Q: The target is ferrous iron transport protein A from Turicimonas muris: MPHANLTQVSLCDVPVNQVCTLVKWGALDEPTVQRLNQTGILLGVTIRVAEQTISGPVVVVLNDSRLAIGTEIAKELKVVLGERNAS

The starting design is a 91-residue minibinder: SNIDLLAIRKDPKSGFYVPVVDTDKGPVKLDSKMAKSLEEAFEYFLRFVEDFLEEEVKKGKLTKEEAKRRLRTFKRVLKRMVEEFEEEEEQ

This is the structural model for those sequences.
């Protein structure tokens, strides 16, 4: 059954200039997650999408970093649109 | 044979730009030096991408036309990464 109430999307589907929060690693394996962590990509991080490309990297802004994330990685990263506030 | 991640981080203490490359075969650090400017960081990445694509063509893993298309995409991507720093620094 489809669930229409979720706001979770792939990083590849986030509109340009939209801010989002990383919530899941998808099907990425642990070694890949560890490499992403070393660049500052962590669950709960705020990401702004600066550029989407067709079949190519997604450009993102993350604190002190600007990153181009390849399609195979970006398609697995699940995000929620908007900045996530801790309660 | 993919480039999984290109990142530029601005080191807050030195103000230099730290390029990072990660491929599907693991991270490749650009060890030559930290970049003193965004232009220098862009040139490091562009040279790395050009060399990477040339090797893939030599190995027969890409055609020249495929490599040319990917290079155009990477150039746009690298320019966008640099522009995001420049726009922030102008604020």
């Amino acid at each position: 059954m489809p669930h229409a109430n979720l706001t979770q999307v792939s990083l590849c589907d986030v509109p340009v200039n939209q801010v989002c929060t990383l919530v899941k690693w998808g099907a990425l394996d642990e070694p890949t997650v560890q490499r992403l962590n070393q660049t500052g990509i962590l669950l709960g991080v705020t990401i702004r999408v600066a550029e989407q490309t067709i079949s190519g990297p997604v450009v993102v802004v993350l604190n002190d970093s600007r990153l181009a994330i390849g399609t195979e990685i970006a398609k697995e990263l699940k995000v929620v649109l908007g900045e996530r506030n801790a309660s | 044979s993919n480039i999984d991640l290109l990142a530029i981080r601005k080191d807050p203490k030195s103000g230099f730009y730290v390029p990072v490359v990660d491929t599907d075969k693991g991270p490749v650090k650009l060890d030559s030096k930290m970049a003193k400017s965004l232009e220098e960081a862009f040139e490091y990445f562009l040279r790395f991408v050009e060399d990477f694509l040339e090797e893939e063509v030599k190995k027969g893993k890409l055609t020249k036309e495929e490599a040319k298309r990917r290079l155009r995409t990477f150039k746009r991507v690298l320019k966008r990464m640099v522009e995001e720093f420049e726009e922030e620094e102008e604020q």

Where does it sit?

A: Its first strand pairs with a target strand around R66 and A68, while its second helix covers target P57, V59 and their neighbors. Every structure and binding outcome here is computed, and none is measured.

Q: In the binder's first strand, A7 touches target L67 and I8 pairs with target R66. What do A7->L and I8->F do?

A: They are predicted to impair binding. L7 adds contacts with target T39 and S65, but binder F85 leaves target D64 and S65. The added bulk may shift the fit.

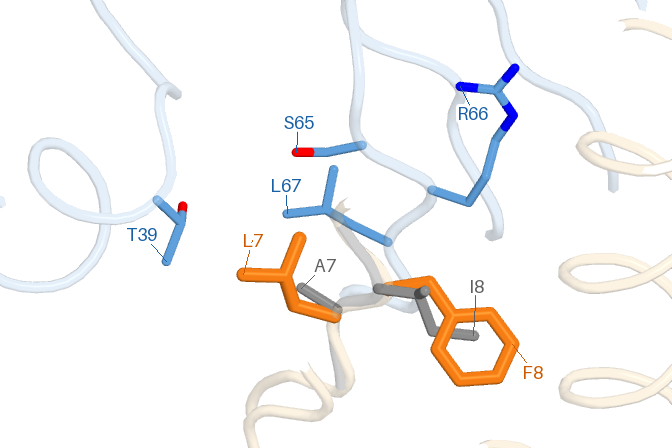
A7->L and I8->F near target T39, R66 and L67, with old side chains gray, new ones orange and target residues blue. Only one of the repeated predictions is pictured each time, with dashes for its possible hydrogen bonds; the discussion ignores those that don't recur across predictions.

Q: Suppose A7->L comes with I8->V and F74->M, where the helix rests on target P57?

A: The calculation disfavors this step. L7 reaches target T39, but M74 only grazes target P57 and binder K10 loses its backbone bond to target D64, losses that may outweigh the gain.

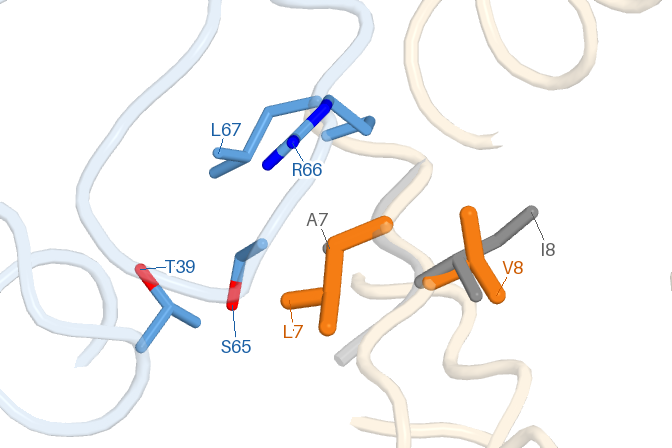
A7->L and I8->V beside target T39, S65, R66 and L67.

Q: Binder strand residues D4 and D22 both form salt bridges with target R35. What about D4->E and D22->R?

A: Predicted binding is greatly impaired. No reliable pose emerges, plausibly because R22 replaces attraction to that arginine with repulsion.

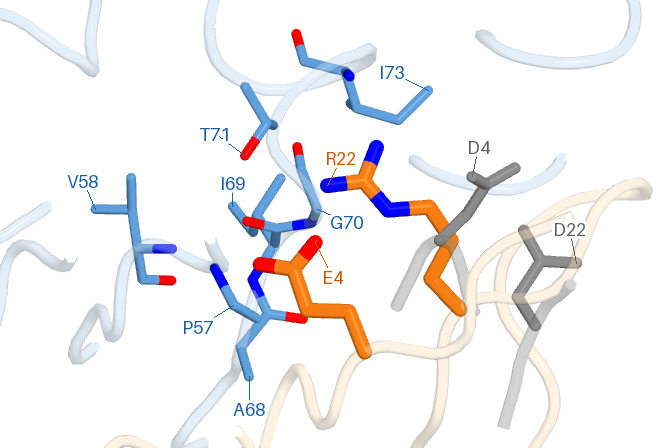
D4->E and D22->R overlaid on the earlier pose, near target G70 and I73.

Q: Binder L5 nestles against target T39, L67 and I69. How does L5->Q fare with I8->V?

A: Predicted binding is about unchanged, so the working design stays. Q5 hydrogen-bonds to target T39, perhaps offsetting its lost hydrophobic contacts.

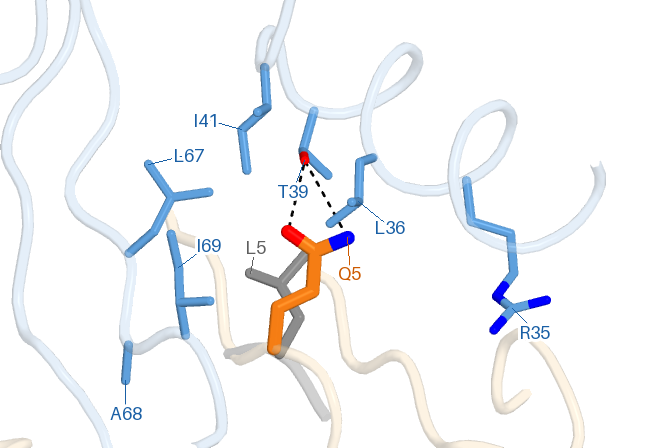
L5->Q among target T39, L67 and I69.

Q: What about L5->M, P12->K in a loop without steady target contact, and F85->D, where the helix meets target D64, S65 and R66?

A: This combination is disfavored by the calculation. M5 loses target I69 and D85 makes no lasting contact, so reduced packing is a likely cause.

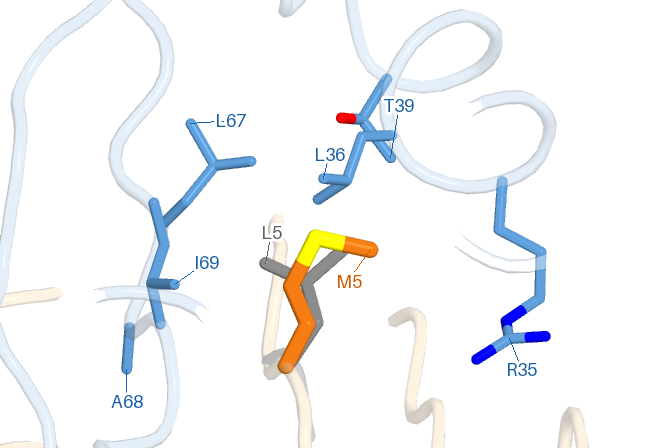
L5->M near target T39, L67 and I69.

Q: And L5->P with A7->S, at two strand positions touching target L67?

A: They are predicted to impair binding severely. The binder cannot be confidently placed; proline lacks a backbone NH and probably distorts the pairing strand.

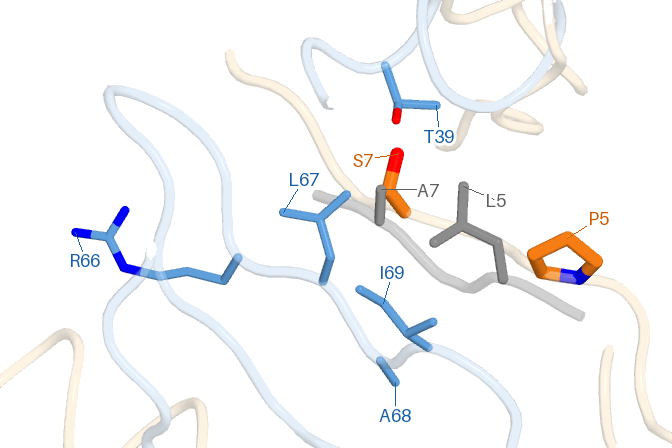
L5->P and A7->S overlaid on the earlier pose, beside target T39 and L67.

Q: On the helix, M81 touches target R66, L67 and A68, and E84 forms a salt bridge with target R48. What follows from M81->I and E84->M?

A: Binding is predicted to suffer. I81 misses target A68, and neutral M84 gives up the salt bridge. Either loss could be responsible.

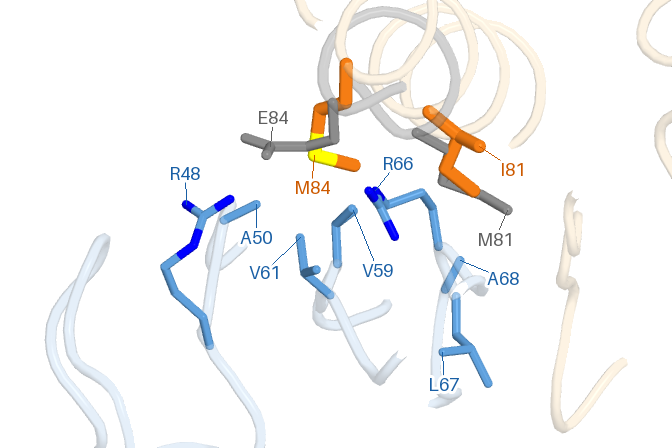
M81->I and E84->M facing target R48, R66 and A68.

Q: Binder K10 bonds to the backbone of target D64, and helix residue T73 touches target T53. How about K10->D and T73->Q?

A: The calculation strongly disfavors them. D10 keeps its bond, and Q73 gains one to the backbone of target I54. However, placing an acid near target D64 may cause repulsion.

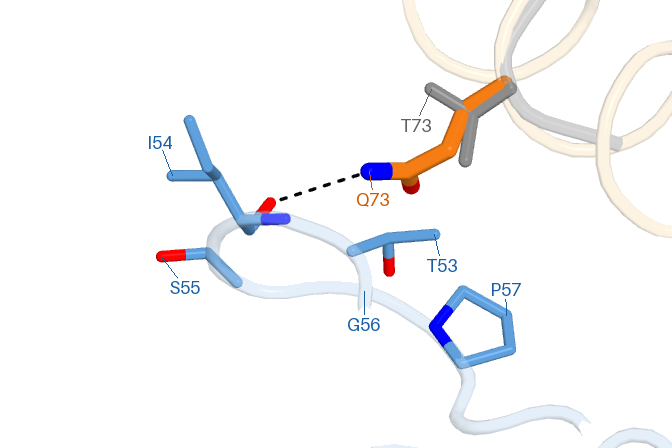
T73->Q beside target T53, I54 and P57.

Q: Binder R9 also lies against target D64. What happens with R9->L and K10->E?

A: A large impairment of binding is predicted, with no dependable pose. Removing positive charges and adding a negative one may suit this acidic spot poorly.

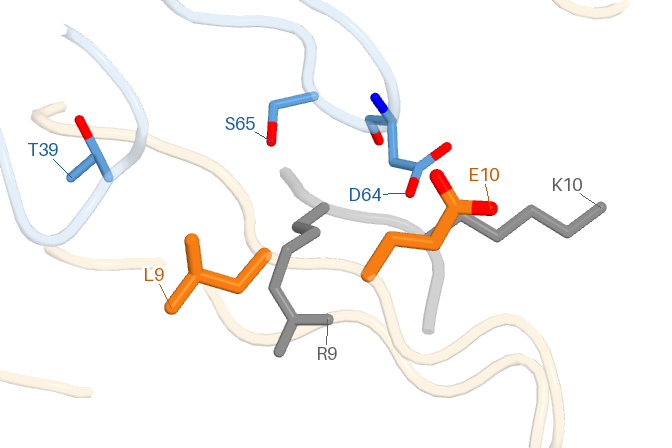
R9->L and K10->E overlaid on the earlier pose, near target D64 and S65.

Q: Binder L6 pairs with the backbone of target A68. What if L6->I joins R9->Q and M81->L?

A: This step is heavily disfavored by the calculation. Q9 hydrogen-bonds to target T39 and S65, but L81 loses target A68 and binder L5 loses target I69. The new bonds seemingly cannot replace that packing.

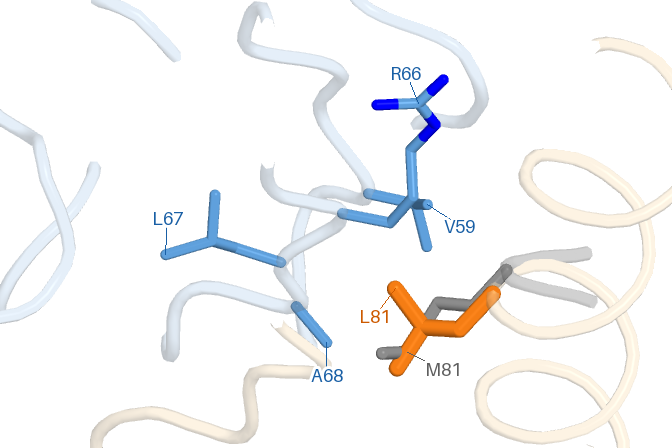
M81->L near target R66, L67 and A68.

Q: The helix's R80 touches target E51 and V59 and bonds to the backbone of target A50. What about R80->M with R9->K and T73->I?

A: Together they are predicted to impair binding. M80 retains only target E51, while K9 and I73 merely brush the surface, suggesting a looser interface.

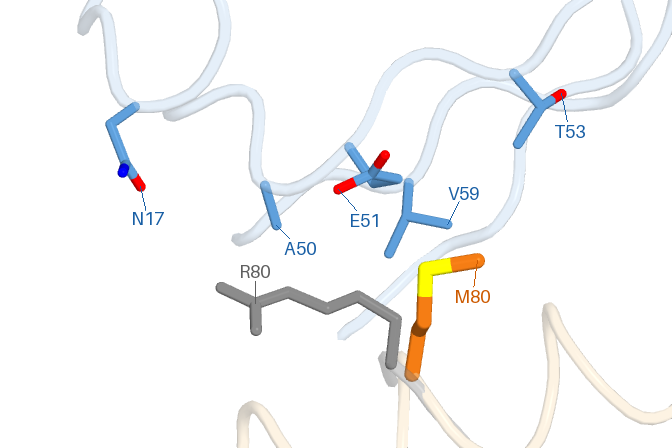
R80->M beside target A50, E51 and V59.

Q: And R80->W, with F74->Y over target P57?

A: The calculation disfavors the pair. Both rings lie against the target, but the bond to target A50 disappears, as does binder R76's salt bridge to target E51. Those polar losses may be the cost.

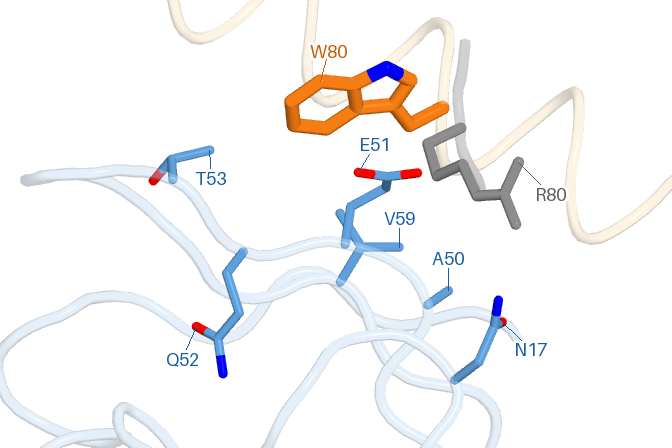
R80->W near target E51, T53 and V59.

Q: The helix's E88 forms a salt bridge with target R66. What do I8->Q, T73->Q and E88->Q do?

A: They sharply impair predicted binding. Without a trustworthy pose, contacts cannot show which mutation matters.

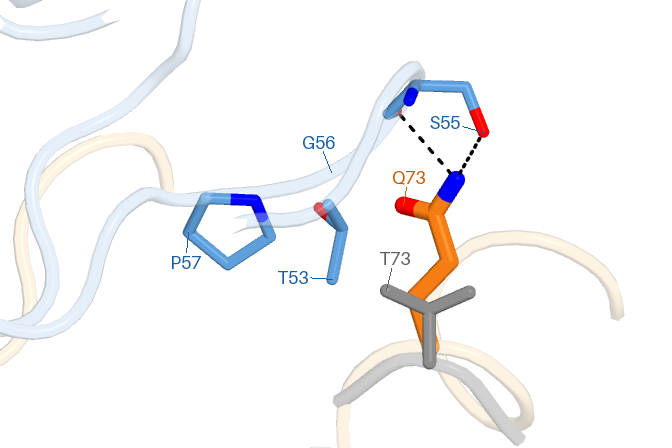
T73->Q with target T53 and P57.

Q: What if I8->Q, opposite target R66, comes with just the loop mutation P12->K?

A: Again the calculation strongly disfavors it, and the pose is uncertain. Since an earlier variant with P12->K keeps its pose, suspicion falls on Q8. The strand may need a hydrophobic side chain here.

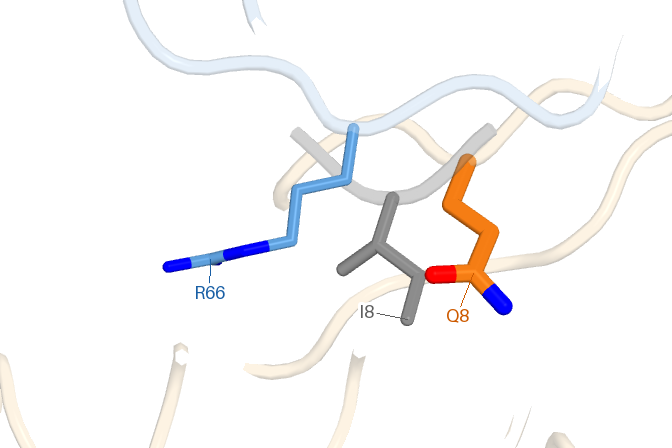
I8->Q opposite target R66.

Q: Binder K10 and F85 both contact target D64. How do K10->M and F85->L fare?

A: They are predicted to improve binding greatly, and both enter the working design. M10 has no steady target contact and L85 touches only target R66, but binder L6, I8 and R9 gain packing against target A68, R66 and S65, respectively. The strand may settle more snugly, though neither mutation can be credited alone.

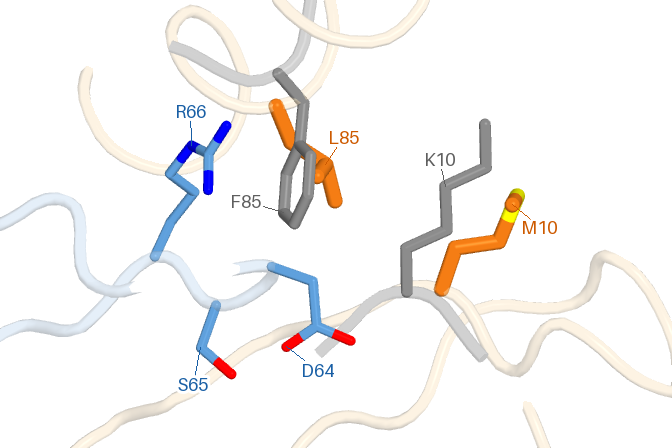
K10->M and F85->L around target D64, S65 and R66.

Q: Binder loop residue N2 grazes target E72. What about adding N2->R and, opposite target R66, I8->L?

A: The calculation favors this step, and both mutations carry forward. R2 rests against target E72, while L8 keeps the backbone bond to target R66 but loses the packing. Opposite charges may help, although no salt bridge appears.

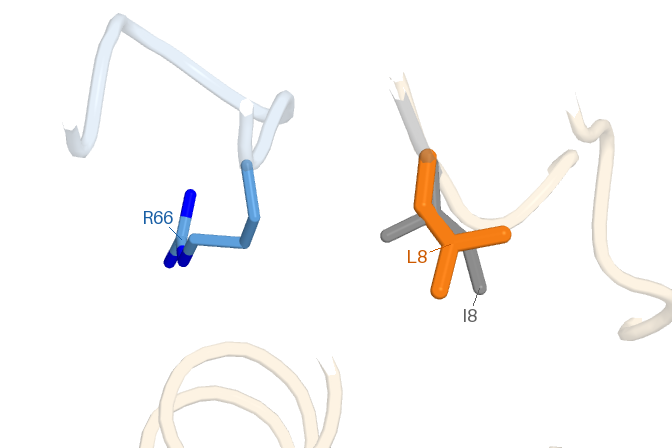
I8->L next to target R66.

Q: From there, what do R2->Y and L85->V do at their contacts with target E72 and R66?

A: Predicted binding is badly impaired, so the working design stays. Both contacts persist, but binder R9 loses target S65 and binder M81 loses target R66. The missing charge or valine's poor fit in helices could contribute.

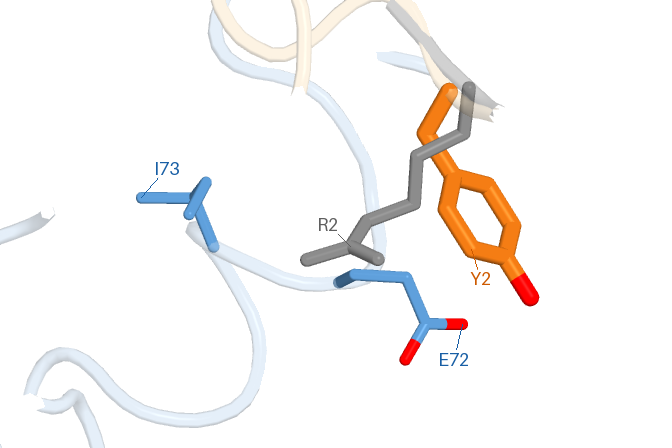
R2->Y beside target E72 and I73.

Q: What about L5->V, against target T39, L67 and I69, with L85->Q and E88->A, both at target R66?

A: These are predicted to improve binding and join the working design. Q85 still touches target R66, but V5 loses target I69 and A88 gives up the salt bridge. The contacts do not explain the gain.

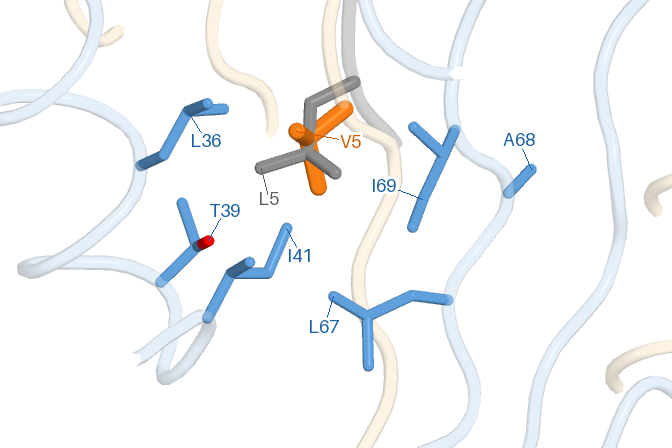
L5->V among target T39, L67 and I69.

Q: Which design is best overall?

A: The one carrying N2->R, L5->V, I8->L, K10->M, F85->Q and E88->A, which has a confidently modelled interface and is predicted to bind far better than the start: SRIDVLALRMDPKSGFYVPVVDTDKGPVKLDSKMAKSLEEAFEYFLRFVEDFLEEEVKKGKLTKEEAKRRLRTFKRVLKRMVEEQEEAEEQ

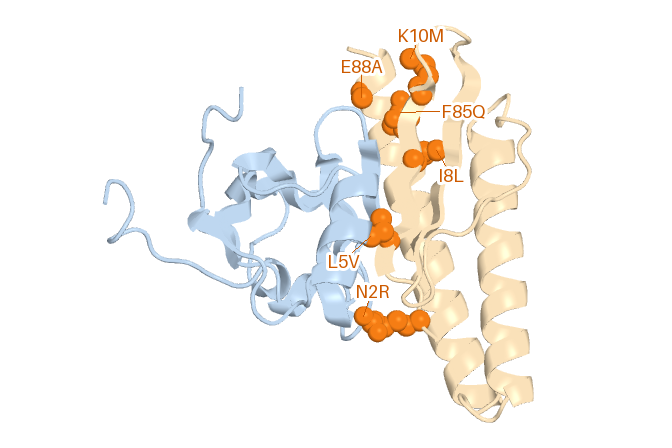
The final complex, with the target pale blue, the binder pale orange and side chains that differ from the start as orange spheres.

Q: What does this target want from a binder?

A: The predictions favor a strand whose positions 4, 6 and 8 pair with the backbone of target G70, A68 and R66, with aliphatic side chains at 5 and 8 and alanine at 7. They favor keeping D4 and D22 beside target R35, and arginine at 2 near target E72.

On the helix, they favor hydrophobic F74, V77 and M81 over target P57, V59 and L67, flanked by R76 and R80 at target E51 and by E84 at target R48. Position 85 accepts leucine or glutamine, and the salt bridge from 88 appears dispensable.

They disfavor variants with proline at 5, glutamine at 8, an acid at 10, arginine at 22 or a branched replacement for M81. Because every step combines mutations, these preferences at single positions remain inferences.